# Fitting a minibinder to a DUF433 protein

How can a small protein cover an oily surface while also satisfying the polar groups around it? The target here, a protein containing DUF433, offers helices bearing leucine, valine and alanine, bordered by charged and hydrogen-bonding side chains. An 80-residue minibinder meets it with its first two helices. All structures and outcomes below are computed, and none has been measured in the laboratory.

Target sequence: MKVIFGKNIIADSQILAGKPVIRGTRIPVDLILKKLAENIPADEILRDYPRLTKDHIQEILKYAHSLVSREEVYPASL

Starting binder: MSEIDLKISILEALKRKIRRRRATPRMKLILRFVINQVYNAAKKTNEAMAKVLEKDPTDEEYLAGIDAALKVLRKMKAKQ

Computed backbone of the complex, before any changes:
């Protein structure tokens, strides 16, 4: 089962127990969100994860908006 | 919706979650992410935002930091 939060963020029950990931990767959105919350520069994150792009960082902001605007955006299995 | 508009909307929603004591740890990560972006863009020291970026802010510190960040974002939006 897949839940899509924009172009590049999906939650697939077969990937990391349904945690949101960057589409086409196994990179958890929460990992990138945590790095952003620690004020790690986006340029540094993109160097560490070459499959990520600036568009992925923008999609995380959009995902954040959808998460806080409603009760659940994805399963509360965390 | 512009990036500034997204950040304003996020912070307004998080303010409600904090006041209702319903902010999850992930929502607090989102809050820190947005506060970092506003704090860095402001290019000035802001104590209320800086307090949110420290370890274990109280609910009052979260709310004050959100209000400070919203003031900055609204000024930036007005200048666009």
């Amino acid at each position: 089962m897949k839940v899509i939060f924009g172009k590049n963020i999906i939650a697939d029950s077969q990937i990391l127990a349904g945690k949101p990931v960057i589409r086409g990767t196994r990179i958890p959105v929460d990992l990138i969100l945590k790095k952003l919350a620690e004020n790690i520069p986006a340029d540094e994150i993109l160097r560490d994860y070459p499959r990520l792009t600036k568009d992925h960082i923008q999609e995380i902001l959009k995902y954040a908006h959808s998460l806080v605007s409603r009760e659940e955006v994805y399963p509360a299995s965390l | 919706m512009s990036e500034i508009d997204l950040k304003i909307s996020i912070l307004e929603a998080l303010k409600r979650k904090i006041r209702r004591r319903r902010a999850t740890p992930r929502m607090k990560l989102i809050l820190r992410f947005v506060i970092n972006q506003v704090y860095n863009a402001a290019k000035k020291t802001n104590e209320a935002m800086a307090k949110v970026l420290e370890k274990d802010p109280t609910d009052e510190e979260y709310l004050a930091g959100i209000d400070a960040a919203l003031k900055v974002l609204r000024k930036m939006k007005a200048k666009q």

Each trial makes one or more swaps in the parent, the best design so far, and is compared with it. Swaps always refer to the binder, and target residues are marked as such.

## Helix 2 beside the target's D30 and L33

Q: In trial 1, is the L29I variant predicted to bind more tightly than the parent?

A: No, predicted binding is weaker. On helix 2, L29 touches target L33 and A37, whereas I29 keeps only L33, although binder F33 picks up A37. Isoleucine branches closer to the backbone, which may shorten its reach in this setting.

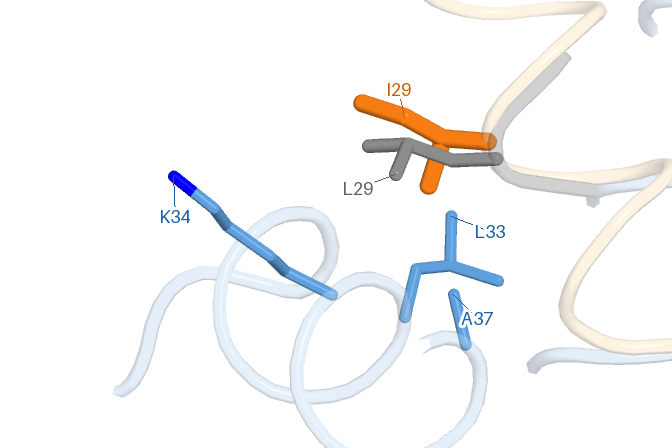
L29I near target L33, K34 and A37, with the old side chain gray, the new one orange and target residues blue. In every panel, a dashed line is a polar contact in that particular model; the description keeps to bonds found in a majority of the models.

Q: Does R26I/T58S enhance modelled binding in trial 2?

A: No, it reduces it. R26, on helix 2, forms a salt bridge with target D30 and leans against L67. I26 trades these for target L33, while binder E3 and I10 lose target L61. Loop position 58 makes no steady contact either way. The lost charge pair may matter, but neither swap is tested alone.

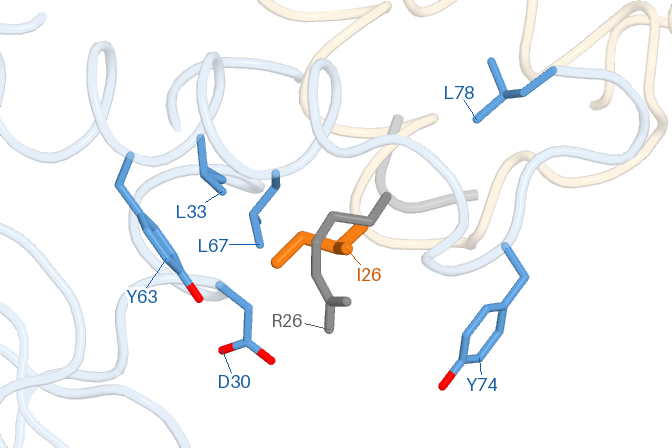
R26I among target residues including D30, L33 and L67.

Q: How does R26T/L29I fare against the parent in trial 3?

A: It is predicted to fare far worse, and no reliable binding arrangement emerges. Threonine cannot keep the salt bridge to target D30, and I29 has already fallen short of target A37. In this parent, the two losses may compound.

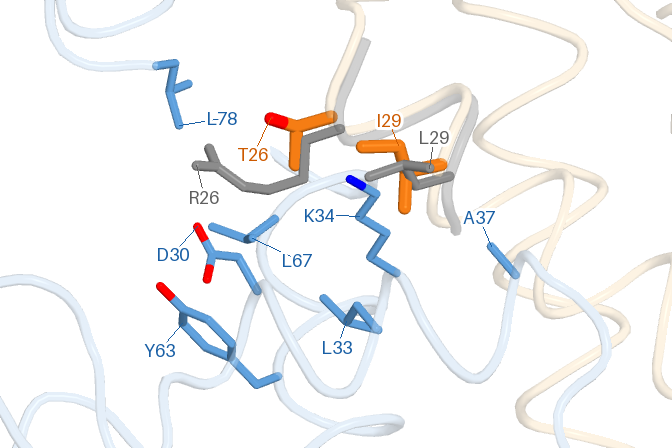
R26T and L29I, with target residues including D30, L33, A37 and L67.

## The two helices along the target's L61 and L36

Q: Where should E3Y/K17L/L29V/R32I rank against the parent in trial 4?

A: Below it in predicted binding. On helix 1, Y3 keeps target L61, adds K62 and hydrogen-bonds to Q58, while L17 settles against target E71. On helix 2, I32 keeps target A37 but V29 loses it. Peripheral contacts appear, including a salt bridge from binder R16 to target E72, yet binder I10 and A13 leave target V68, and binder I30 leaves target L33. Gains at the rim apparently fail to repay losses in the middle, though no single swap can be blamed.

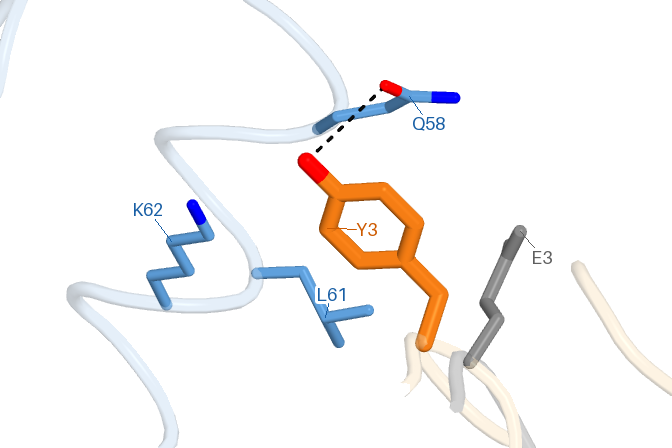
E3Y beside target Q58, L61 and K62.

Q: Does E3T/L6N weaken or strengthen binding in trial 5?

A: It greatly weakens predicted binding, leaving the binder's placement uncertain. In the parent, both helix 1 residues rest against target L61, and L6 also meets H65. Shorter, polar replacements probably cover that leucine poorly.

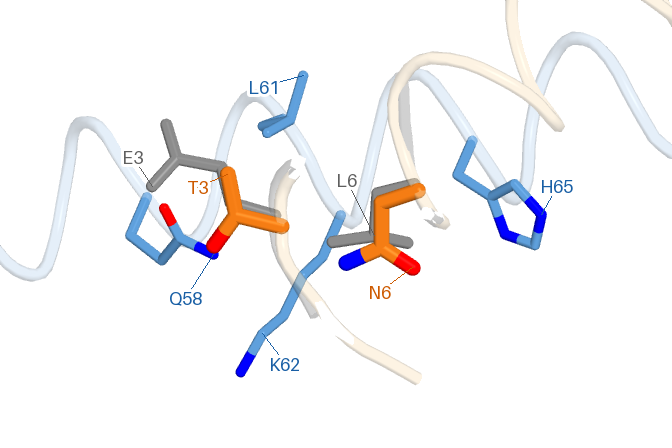
L6N and E3T near target Q58, L61, K62 and H65, with the variant laid onto the earlier design's pose.

Q: How would F33M change the interaction in trial 6?

A: It is predicted to strengthen it, and the variant becomes the parent. F33, in the middle of helix 2, contacts target L33, L36 and L61. M33 keeps the first two and exchanges L61 for A37, while binder I30 loses target L33. Methionine stays hydrophobic but may mould itself to this surface more easily than a rigid ring.

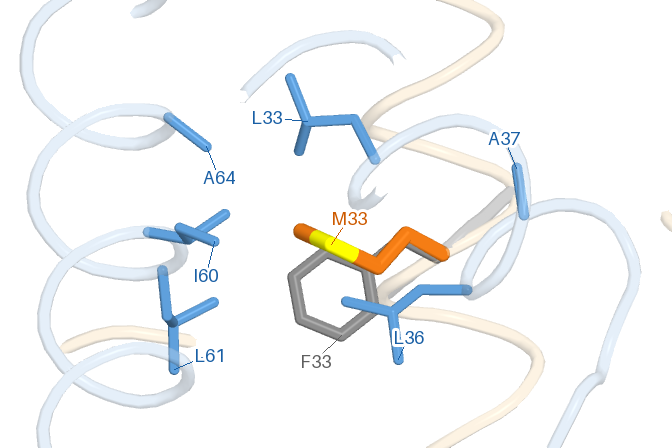
F33M among target residues including L33, L36, A37 and L61.

Q: In trial 7, is R32K/N40G expected to bind more tightly than the parent?

A: No, binding is expected to be weaker. R32 lies against target A37, which K32 only grazes. G40 has no side chain to maintain the hydrogen bond from N40 to target N39. Binder I30 regains target L33, but that seems insufficient to offset a looser hold along helix 2.

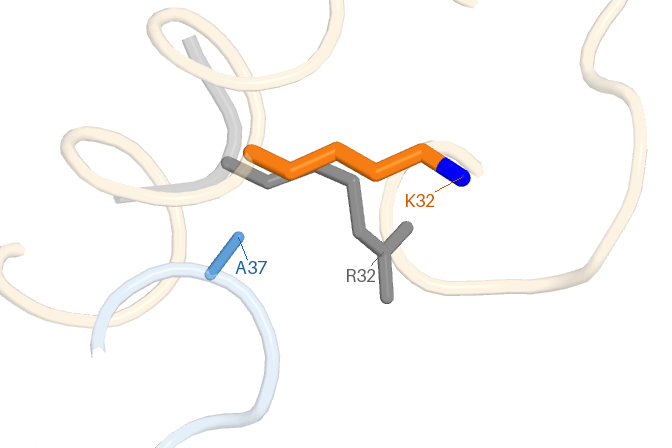
R32K beside target A37.

Q: Does S9D/L29G enhance binding in trial 8?

A: No, it sharply reduces predicted binding, and the complex cannot be placed with confidence. S9, on helix 1, hydrogen-bonds to target H65, and L29 now covers target L33, K34 and A37. Glycine removes that cover and tends to destabilize helices, while aspartate changes the size and charge of the histidine's partner. Either could contribute.

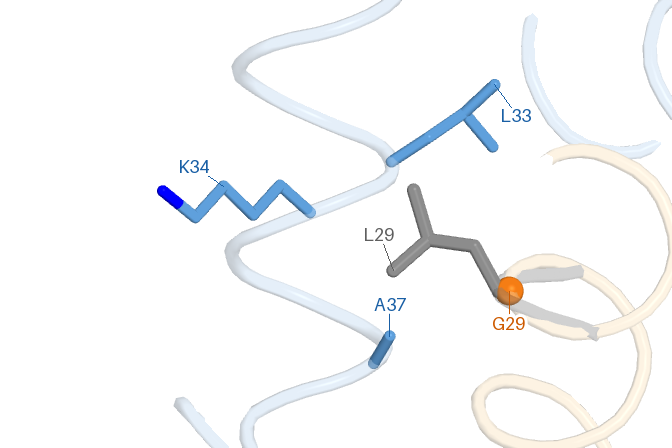
L29G beside target L33, K34 and A37.

Q: How does M33E fare against the parent in trial 9?

A: Far worse in the prediction, with no dependable complex. M33 nestles among target L33, L36 and A37. Glutamate would have to shed water there without a positive partner, a likely reason for the loss.

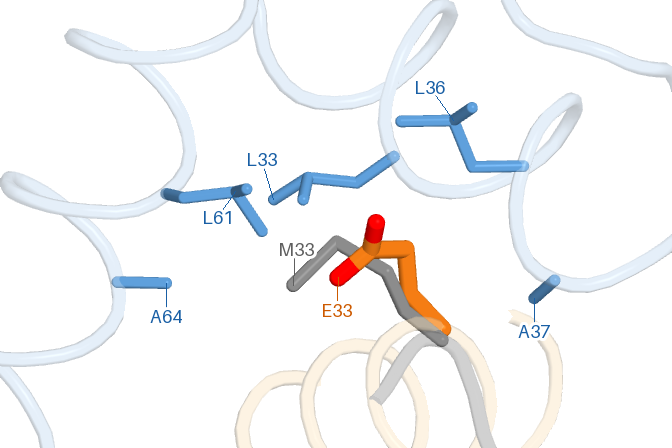
M33E among target L33, L36, A37, L61 and A64.

## Helix 1 and positions around the interface

Q: Where should E3P rank in trial 10?

A: Below the parent in modelled binding. E3 touches target L61, whereas P3 has no lasting contact, although binder I30 recovers target L33. Glutamate's carbon stem may provide cover that the compact proline cannot, and proline may also alter the start of helix 1.

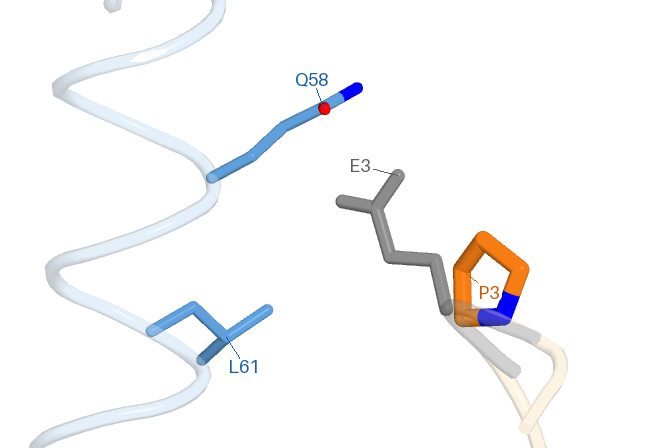
E3P near target Q58 and L61.

Q: Does A13H/Q37M weaken or strengthen binding in trial 11?

A: It strengthens predicted binding, and both swaps pass into the parent. On helix 1, H13 keeps alanine's contact with target V68 and extends to S69. On helix 2, M37 reaches target L36, where glutamine had no steady partner. Each plausibly enlarges the covered surface, but their contributions cannot be separated.

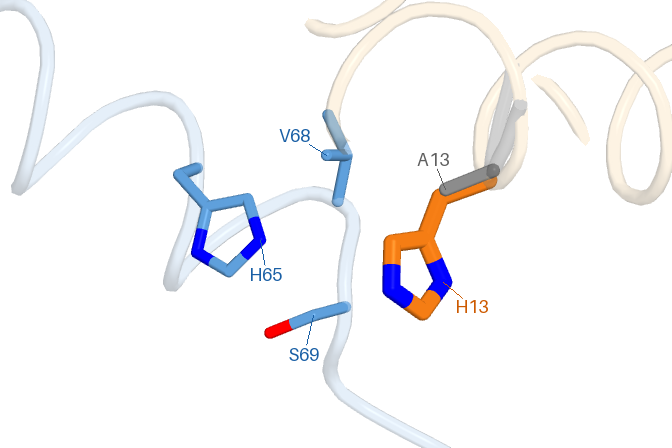
A13H beside target H65, V68 and S69.

Q: How would N46P/M76L change the interaction in trial 12?

A: It would likely leave predicted binding about the same, so the parent stays. Position 46 lies in a loop and 76 on helix 4. Neither engages the target before or after, which fits the outcome.

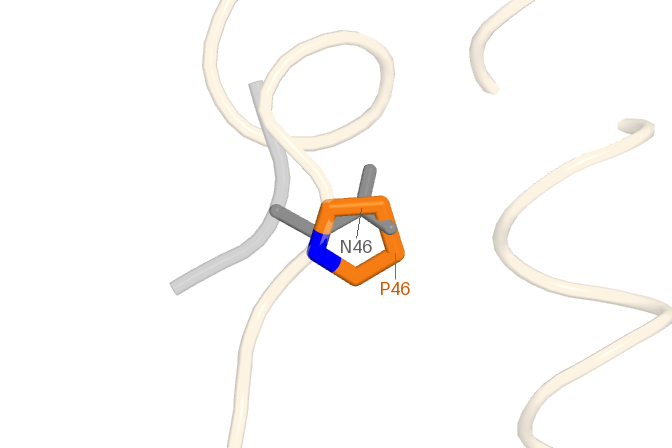
N46P, with no target residue close enough to be drawn.

Q: In trial 13, is L6I/K15E predicted to bind more tightly than the parent?

A: No, predicted binding is weaker. I6 meets target L61, K62 and H65 just as L6 does, and position 15, also on helix 1, stays clear of the target despite its reversed charge. The contacts do not explain the decline.

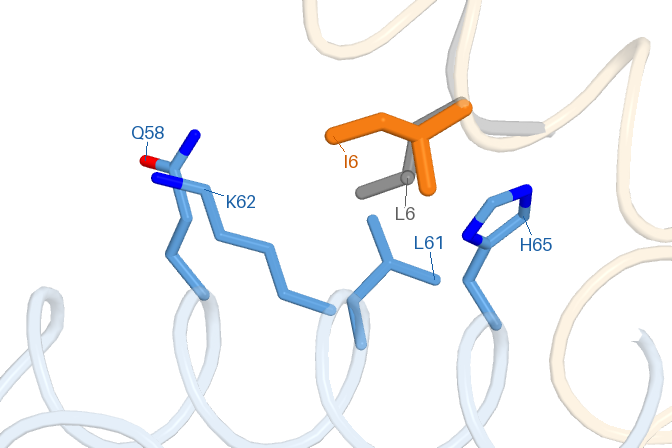
L6I beside target Q58, L61, K62 and H65.

Q: Does S9V/I10P/L29V/N40R enhance binding in trial 14?

A: No, modelled binding drops steeply and no trustworthy arrangement remains. V9 cannot hydrogen-bond to target H65. Proline is likely to kink helix 1 just where I10 spans target L61, H65 and V68. V29 offers less bulk near target L33, and R40 replaces the partner of target N39. The blame cannot be divided among them.

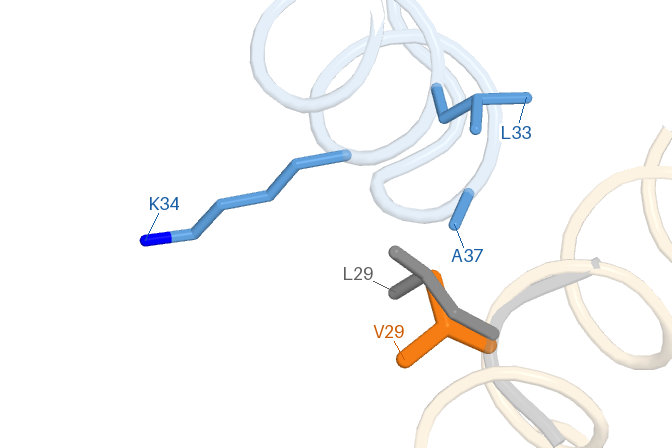
L29V near target L33, K34 and A37, with the variant laid onto the earlier design's pose.

## Helix 2 around the target's A37, and the adjoining loop

Q: How does R32S/N36D fare against the parent in trial 15?

A: It is predicted to fare far worse, without a convincing bound position. R32 covers target A37, while N36 hydrogen-bonds to that residue's backbone and touches target N39. Serine is probably too short to supply the cover, and aspartate cannot donate a hydrogen bond to a backbone carbonyl as asparagine can.

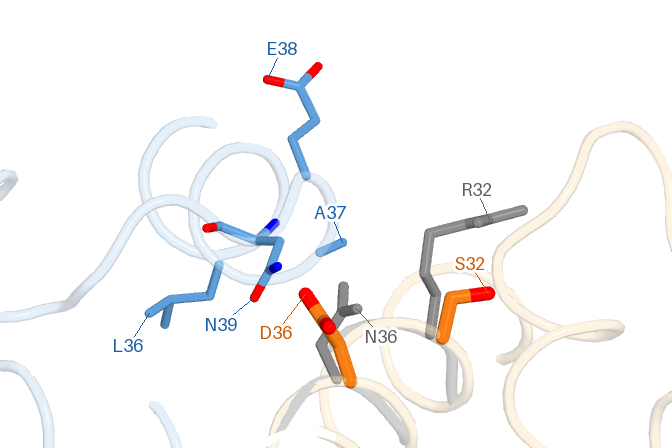
N36D and R32S near target L36, A37, E38 and N39, with the variant laid onto the earlier design's pose.

Q: Where should M33K rank in trial 16?

A: Far below the parent in the prediction, with the docking uncertain. Lysine is flexible like methionine, but brings a charge to target L33, L36 and A37. Together with M33E, this suggests that the patch rejects charge of either sign.

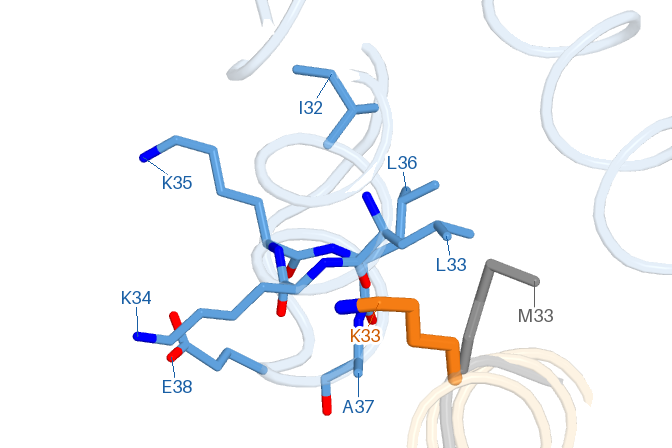
M33K beside target residues I32 through E38, with the variant laid onto the earlier design's pose.

Q: Does D5E/R26T/L29I/N46P weaken or strengthen binding in trial 17?

A: It strengthens predicted binding, and all four swaps are carried forward. T26 gives up the salt bridge to target D30 and only brushes L67. I29 retains target L33 and K34 but loses A37, and binder M27 gains target V68. Positions 5, on helix 1, and 46 make no steady contact.

R26T/L29I fared far worse in trial 3, so its effect seems to depend on the surrounding sequence. Binder M33 and M37 now cover the target's L36 and A37 region and may make those losses affordable. The contacts alone do not settle why the variant improves.

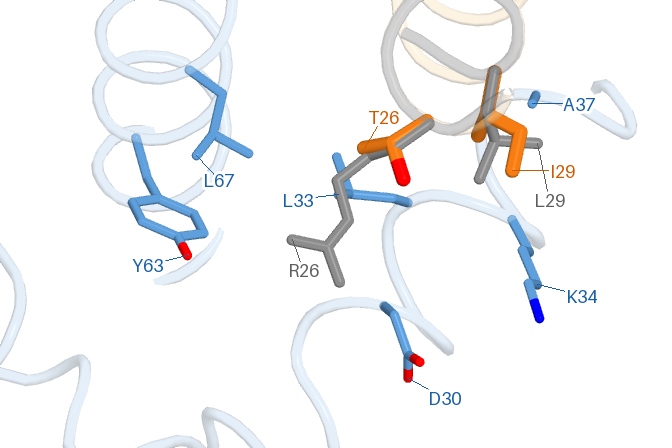
L29I and R26T, with target residues including D30, L33, K34, A37 and L67.

Q: How would K43G/K44L change the interaction in trial 18?

A: Predicted binding would hardly change, and the parent is kept. Both positions lie in the loop after helix 2 and lack steady target contacts before and after, so their charges appear to contribute little.

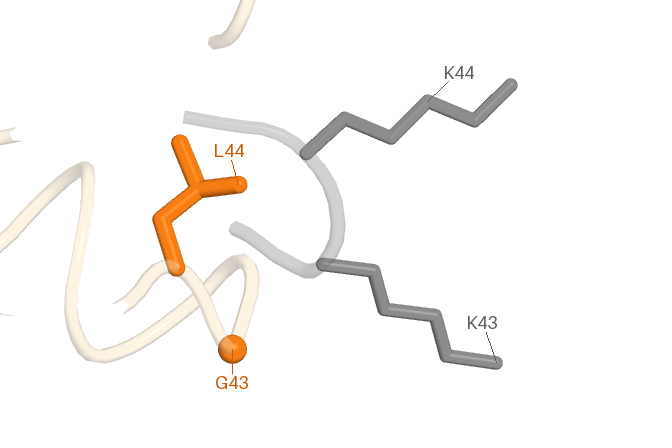
K43G and K44L, with the old binder laid onto the new pose and no target residue close enough to be drawn.

Q: In trial 19, is N36K expected to bind more tightly than the parent?

A: No, expected binding is far weaker. N36 hydrogen-bonds to the backbone of target L36 and A37. K36 loses these bonds and forms one with target N39 instead, while binder R32 slips off target A37. Asparagine's short amide probably caps the end of the target helix, a geometry that the longer lysine misses.

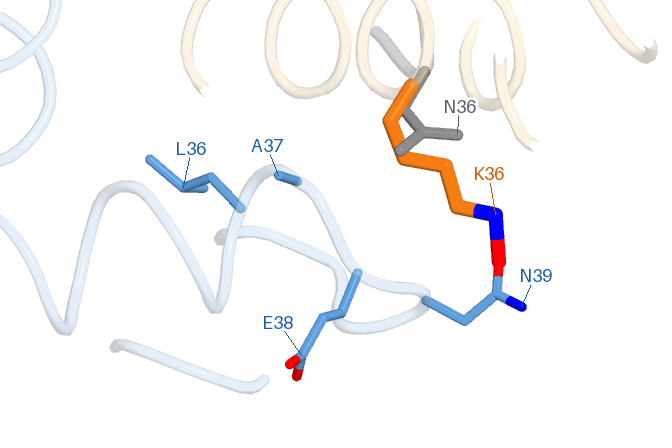
N36K beside target L36, A37, E38 and N39.

## What this target wants

The best design comes from trial 17 and carries D5E/A13H/R26T/L29I/F33M/Q37M/N46P. Its interface is modelled with confidence, and it is predicted to bind far better than the starting binder.

Final binder: MSEIELKISILEHLKRKIRRRRATPTMKIILRMVINMVYNAAKKTPEAMAKVLEKDPTDEEYLAGIDAALKVLRKMKAKQ

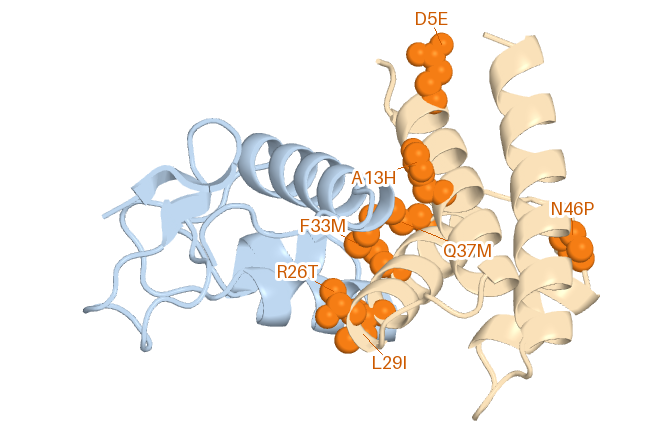
The whole final complex, with the target pale blue, the binder pale orange and side chains that differ from the start as orange spheres.

The predictions favor a hydrophobic centre with precisely placed polar groups around it. On helix 1, binder L6, I10 and L14 cover the target stretch from L61 to V68, with E3 adding cover at L61 and S9 hydrogen-bonding to H65. On helix 2, flexible, nonpolar M33 suits target L33, L36 and A37, supported by aliphatic side chains at binder positions 29 and 30. Binder H13 and M37 are favored as a pair that extends the interface.

At the rim, the predictions favor binder N36 for the target's backbone, along with R32 over target A37 and N40 beside target N39. The salt bridge to target D30 is dispensable in the final sequence, and the swaps tried in the binder's loop at 43, 44 and 46 show little effect in trials confined to sites away from the target.

They disfavor charge at binder position 33, lysine at 36 and proline at 3, as well as combinations that put glycine, proline or short polar residues into the hydrophobic face. Swaps at 26 and 29 are best judged in the sequence that will carry them.